User: The target is the Mth938-like domain-containing protein from Gammaproteobacteria.

Target sequence: MQFSKEKNLDTSIRSVESGRILVGEEYISHSLVLNADEIIGRWMGPNADHTSFDQIKYILEKEPDVIIFGTGDKSVIPQRNLVFDLAKKNIGIEVMTSTAAAKTFNILISEGRNPVAIIIID

Starting nanobody: QVQLVESGGGLVQPGGSLRLSCVASGFTSSDYINNWFRQAPGKEREFVAGVYVAFNLIYYADSVKGRFTVSRDDAKNTVYLQMNSLKPEDTGVYYCKRKDFWTGVVLWGQGTQVTVSS

Predicted starting complex, target first:
């Protein structure tokens, strides 16, 4: 009996710790952007409450079905215009702590979804 | 299965009102985006208005702001588009589109015709 629950293990987020994140077998000590296939890059932008659509527009080239924004240890509210600009394109953005974002990201990639996660490491 | 069915279209005079309904049948989550689009003959489908339930946010295209209102009745699994002060330029087929966060399912309705003509 064959199951496909373990898709995309290469970018699975194994832990979120103070000052670093374990992605697959690699510790990373900076904020990052990733999807099911790769670490896309370092996140150089602000937290979700000051992120504009222009700053994440390049992510849309990966054709995400949803964006997960991990905001570190604290809850923040995203800019209204960011949410509107994405929603008009039928792209959801969900904002949560970085630990919750890691768990949500892992669930979505295991289910074959196409999320892009932005994870703040602080 | 899960379906969206639009209703409430029709022929009205300029300045009139219509209320469109978008009824979701089957199971849907409470975390979704529900957008209204319209398409006039010979033109591309254009965004009209929508709601992003997780943020309790409602938003509108500039061309309809102040005239159209989005609302929800969660007990009936229905999203409404109240259209007031209708203009001939509002004529077209109105479509409802919904995307569920957790399942990723995207649904379109089949559309309802709105014609604004004297």
């Amino acid at each position: 009996m064959q199951f496909s629950k373990e898709k995309n293990l290469d970018t699975s987020i194994r832990s979120v710790e103070s000052g670093r994140i374990l992605v697959g077998e690699e510790y990373i000590s900076h904020s990052l952007v990733l999807n099911a296939d790769e670490i896309i890059g370092r996140w150089m932008g602000p937290n979700a409450d000051h992120t504009s659509f222009d700053q994440i527009k390049y992510i849309l080239e990966k054709e995400p079905d949803v964006i997960i924004f991990g905001t570190g240890d604290k809850s923040v509210i995203p800019q209204r215009n960011l949410v509107f600009d994405l929603a008009k394109k039928n792209i959801g953005i969900e904002v949560m702590t970085s630990t919750a974002a890691a768990k949500t990201f892992n669930i979505l990639i295991s289910e074959g979804r196409n999320p892009v996660a932005i994870i703040i490491i602080d | 299965q899960v379906q969206l069915v639009e209703s409430g279209g029709g022929l009205v005079q300029p300045g009139g009102s219509l209320r469109l309904s978008c009824v979701a049948s089957g199971f849907t989550s409470s975390d979704y985006i529900n957008n209204w689009f319209r398409q006039a003959p010979g033109k591309e489908r254009e965004f009209v208005a929508g709601v992003y339930v997780a943020f309790n946010l409602i938003y509108y295209a500039d061309s309809v702001k102040g005239r159209f209102t989005v609302s929800r009745d969660d007990a009936k699994n229905t999203v409404y588009l109240q259209m007031n002060s209708l203009k001939p330029e509002d004529t077209g087929v109105y479509y409802c589109k919904r995307k569920d966060f957790w399942t990723g399912v995207v649904l379109w309705g089949q559309g309802t015709q709105v014609t604004v003509s004297s």

All structures and outcomes here are computed predictions, not measurements.

What does Y52I/F55I do?

Model: It is predicted to weaken binding greatly. With each chain numbered sequentially, the binder's CDR2 residue Tyr52 rests on target Val83, Ala87 and Gly92 and hydrogen-bonds to Glu94 and the Ile93 backbone. Its neighbour Phe55 covers target Pro78, Val83 and Ile93. The variant cannot be placed reliably, perhaps because isoleucines lack the reach of these rings.

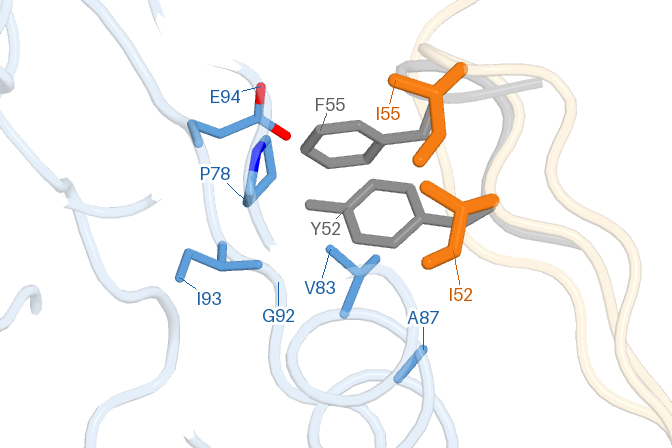
Y52I/F55I is laid onto the earlier pose near Val83 and Ile93, with old side chains gray, new ones orange and target residues blue. The close-ups each come from a single predicted structure, whose polar contacts are dashed; the description keeps to bonds found in a majority of the models.

User: What about F55Y/I58L?

Model: This is predicted to strengthen binding and becomes the working design. Tyr55 still meets target Pro78 and Val83 and adds a hydrogen bond to the Ile93 backbone. Position 58 makes no lasting contact either way, so the new hydroxyl is the likelier explanation, though it is not tested alone.

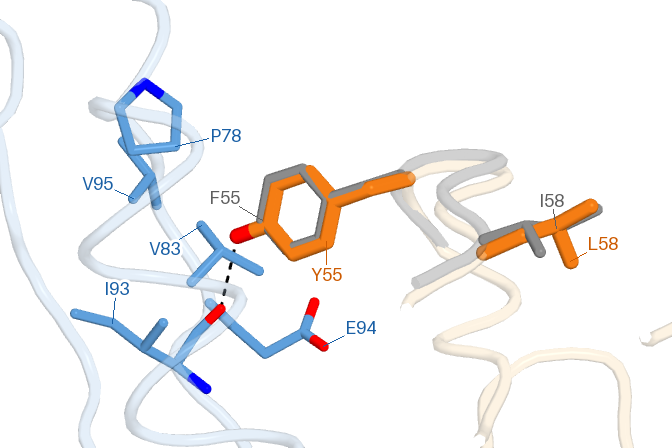
F55Y/I58L is shown with target Pro78, Val83 and Ile93.

User: And Y59G/F101S?

Model: Predicted binding weakens sharply. CDR2's Tyr59 lies against target Phe84, Ala87 and Lys88, whereas glycine only grazes Phe84. In CDR3, Ser101 hydrogen-bonds to target Glu94 but gives up phenylalanine's packing around Val66 and Ile68. The binder shifts, and its Ile33 and Asn35 lose hold of target Ala87.

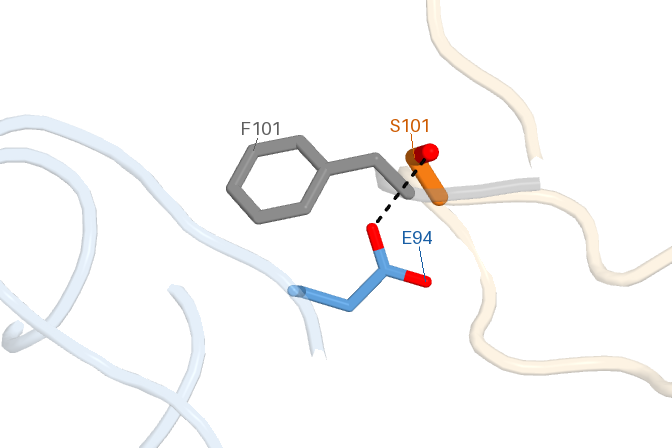
F101S appears beside target Glu94, with the old binder laid onto the new pose.

User: How does N35K/Y52N fare?

Model: It is predicted to weaken binding severely. CDR1's Asn35 hydrogen-bonds to the backbone of target Ala87, where a long, charged lysine may fit poorly. Asparagine at 52 also lacks tyrosine's broad packing surface. No dependable pose emerges, and either mutation could be responsible.

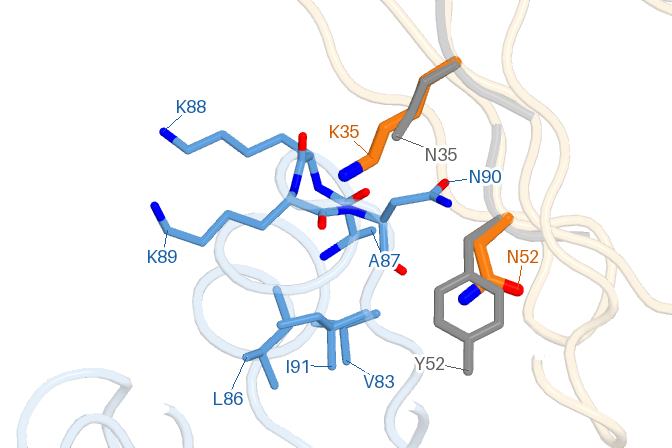
N35K/Y52N is laid onto the earlier pose near target Val83, Ala87 and Asn90.

User: What happens with F101R/V106L?

Model: Binding is predicted to strengthen, and both mutations carry forward. Arg101 trades phenylalanine's packing for a salt bridge with target Glu94, which no longer sits near the binder's like-charged Asp31 or bonds to its Tyr52. Further along CDR3, Leu106 presses against target Asn90, which the shorter valine hardly reaches. Both charge pairing and closer packing may contribute.

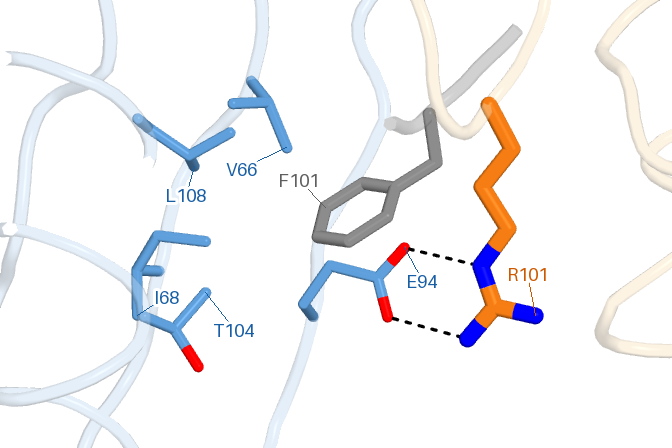
F101R is shown with target Val66, Ile68 and Glu94.

User: What about Y52I/L57Y?

Model: This pair is predicted to weaken binding greatly. Ile52 retains only target Ala87, losing Val83, Gly92 and the bond to the Ile93 backbone. Tyr57, also in CDR2, adds contact with target Arg80, but binder Tyr55 loses its own bond to Ile93. The extra bulk apparently cannot compensate for a loosened loop.

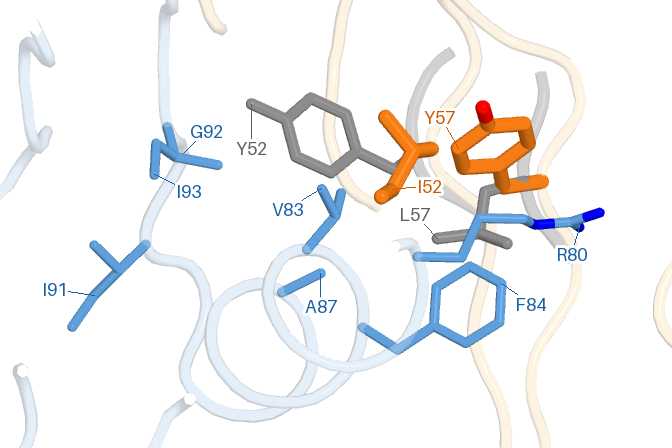
Y52I/L57Y is shown with target Arg80, Val83, Ala87 and Ile93.

User: And Y59R/G104A?

Model: Much weaker binding is predicted. The nanobody adopts a different pose, with Arg59 forming a salt bridge to target Glu111 in place of tyrosine's contacts along Phe84, Ala87 and Lys88. CDR3 position 104 only brushes the target in either pose. This suggests that Tyr59 helps set the binder's orientation.

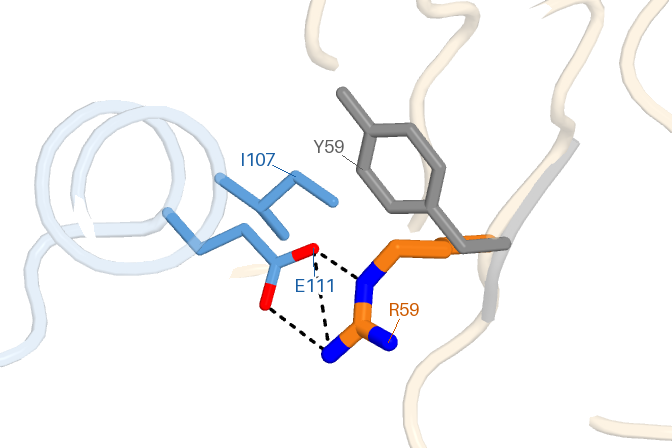
Y59R appears with target Ile107 and Glu111, with the old binder laid onto the new pose.

User: What does Y59S/R101H do?

Model: It is predicted to weaken binding sharply, leaving no trustworthy pose. Serine is probably too small to cover the target helix as Tyr59 does, and mostly neutral histidine is a poor substitute in Arg101's salt bridge to target Glu94.

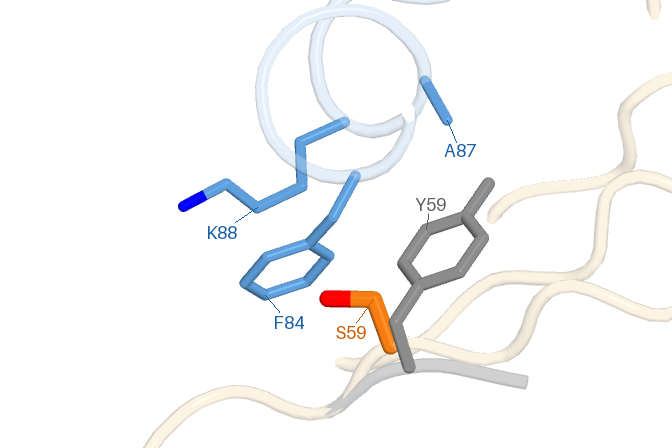
Y59S is laid onto the earlier pose beside target Phe84, Ala87 and Lys88.

User: How about Y55Q/W102G?

Model: Predicted binding is essentially unchanged, so the working design stays. Gln55 packs less widely than tyrosine but keeps target Val83 and the bond to the Ile93 backbone. CDR3 position 102 bonds to target Arg113 through its main chain, which glycine also supplies. Both large rings seem dispensable when those bonds survive.

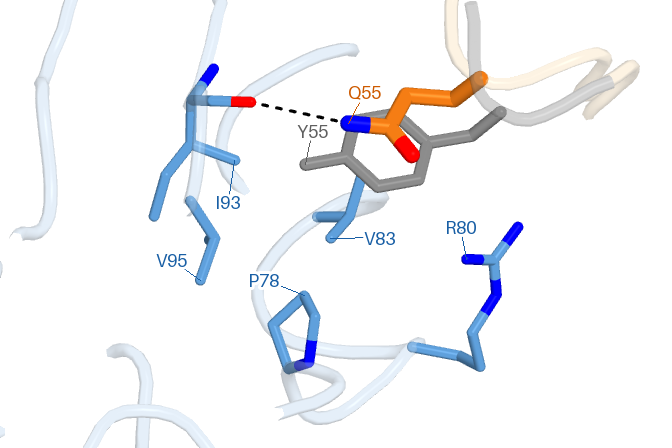
Y55Q is shown with target Pro78, Val83 and Ile93.

User: And K99R/W102A?

Model: This variant is predicted to strengthen binding and becomes the working design. In CDR3, Arg99 keeps lysine's bond to the backbone of target Asn90 and loses the one to Asp65, but lies against both residues. Ala102 preserves the main-chain bond to target Arg113, and binder Thr103 adds another. Arginine's flat tip and reduced bulk at 102 may together help the loop settle.

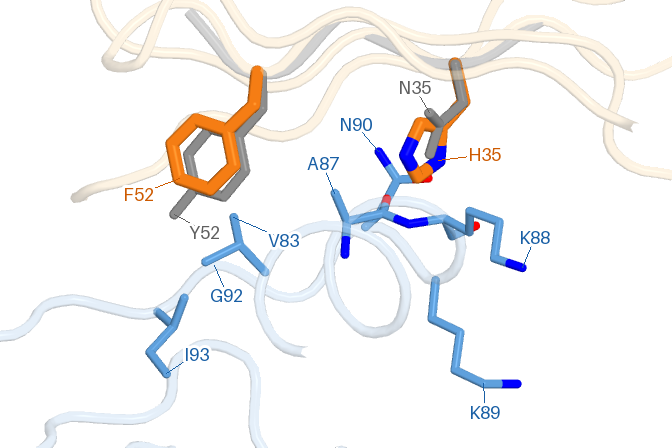
N35H/Y52F is laid onto the earlier pose near target Ala87, Asn90 and Ile93.

User: What about N35H/Y52F, which precedes K99R/W102A and is made from the working design that still has Lys99 and Trp102?

Model: Against that design, it is predicted to weaken binding greatly. Binder Asn35 hydrogen-bonds to target Asn90 and the backbones of Ala87 and Lys88, a network that bulkier histidine may disrupt. Phe52 lacks the hydroxyl for bonding to target Ile93. No reliable pose remains, and neither mutation is kept.

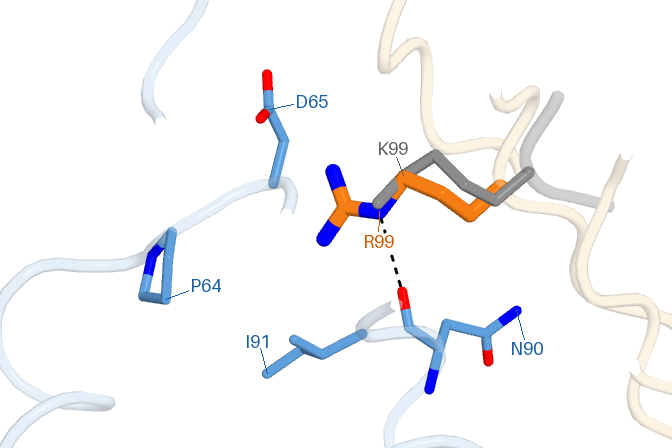
K99R is shown with target Asp65 and Asn90.

User: On the working design with K99R/W102A, what does L57R/R98Y do?

Model: Predicted binding weakens severely, with no convincing pose. Leu57 only skims target Val83, and CDR3's Arg98 scarcely meets target Asn90, so the contacts do not explain this loss.

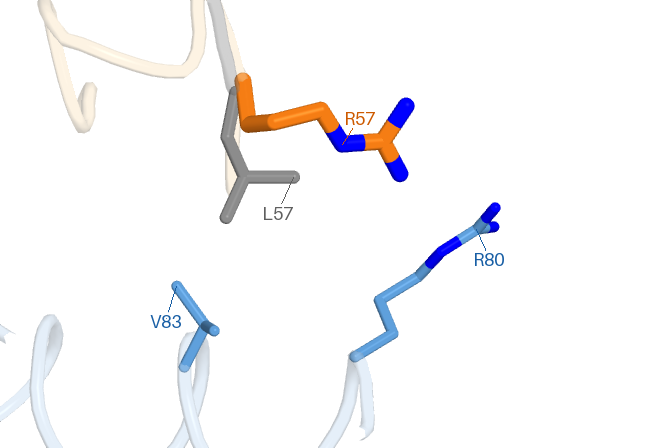
L57R is laid onto the earlier pose near target Arg80 and Val83.

User: And R101H/A102V?

Model: It is predicted to weaken binding. His101 touches and hydrogen-bonds to target Glu94, but the salt bridge is gone. Val102 keeps the main-chain bond to target Arg113, so the lost charge is a plausible cause.

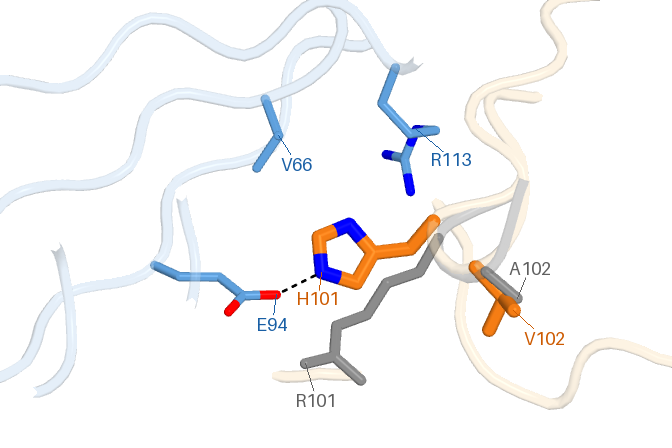
R101H/A102V is shown with target Val66, Glu94 and Arg113.

User: What happens with D31R/V105I?

Model: Predicted binding stays about level, and the variant is not adopted. Neither position 31 in CDR1 nor 105 in CDR3 holds a steady contact with the target, before or after.

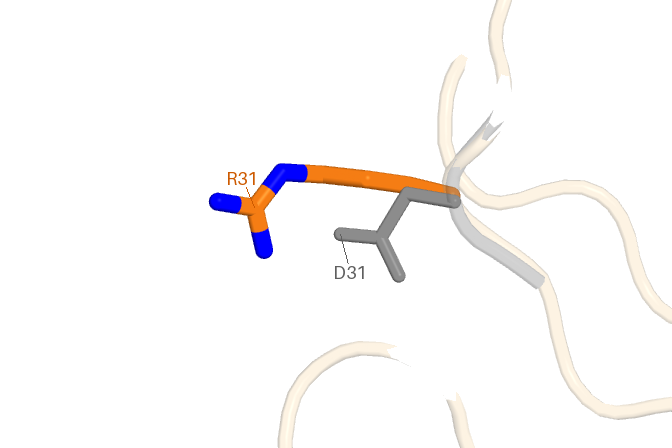
D31R is shown with no target residue close enough to draw.

User: How does I33V/L57K fare?

Model: It is predicted to weaken binding greatly. CDR1's Ile33 nestles against target Ala87, Asn90 and Ile91, a space valine may underfill, while Lys57 brings charge near nonpolar target Val83. Without a reliable pose, both explanations are tentative.

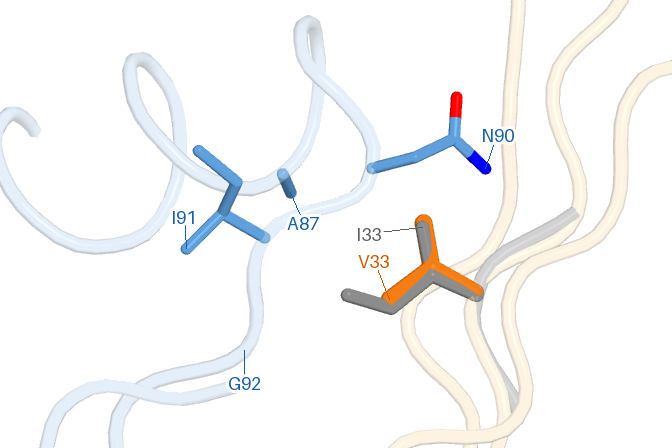
I33V is laid onto the earlier pose beside target Ala87, Asn90 and Ile91.

User: What about I33Q/T103E?

Model: Binding is expected to weaken sharply. Gln33 still meets target Ala87 and Asn90 but bonds to the Ile91 backbone instead of Asn90. Glu103 loses threonine's main-chain bond to target Arg113, and binder Arg99 leaves target Asp65 and Asn90 to sit near the like-charged Arg113. CDR3 appears to be unseated.

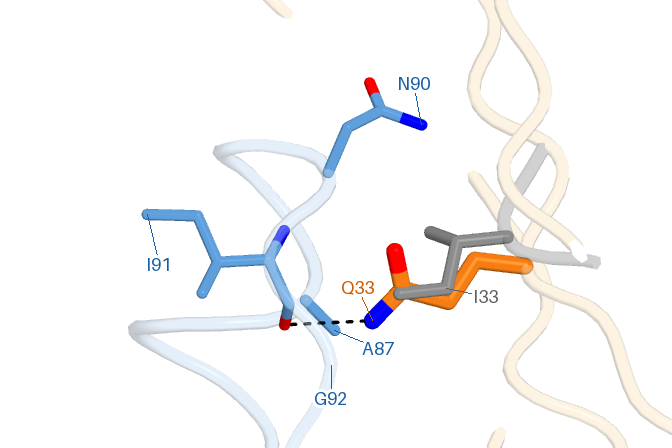
I33Q is shown with target Ala87, Asn90 and Ile91.

User: Which design is best overall?

Model: The one carrying F55Y/I58L/K99R/F101R/W102A/V106L, which is predicted to bind far more strongly than the start, with a confidently modelled interface.

Its sequence: QVQLVESGGGLVQPGGSLRLSCVASGFTSSDYINNWFRQAPGKEREFVAGVYVAYNLLYYADSVKGRFTVSRDDAKNTVYLQMNSLKPEDTGVYYCKRRDRATGVLLWGQGTQVTVSS

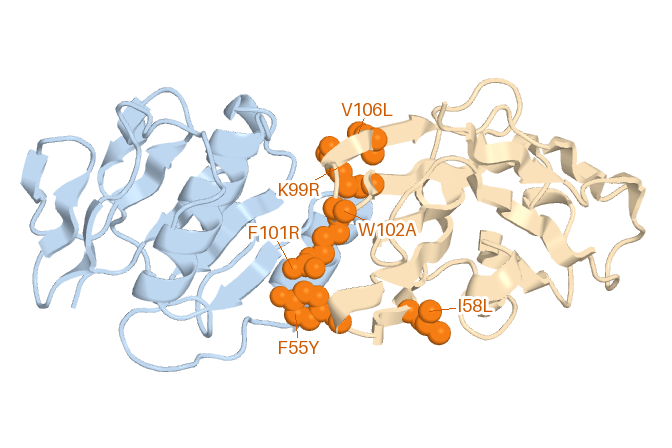
The final complex shows the target in pale blue and the binder in pale orange, with mutated side chains as orange spheres.

User: What does this target want from a binder?

Model: The predictions favor Tyr52 and Tyr59 against the target helix spanning Val83 to Lys88, with binder Ile33 and Asn35 fitted around target Ala87 and Asn90. They favor hydrogen-bond donors at binder positions 52 and 55 for the target's Ile93 backbone. In CDR3, they favor Arg101 opposite target Glu94, and Arg99 and Leu106 against target Asn90. Position 102 can be small, since its main chain engages target Arg113.

Although paired mutations blur individual effects, the predictions argue against replacing Tyr52 or Tyr59, altering Ile33 or Asn35, placing positive charge at 57, or giving up the salt bridge at 101.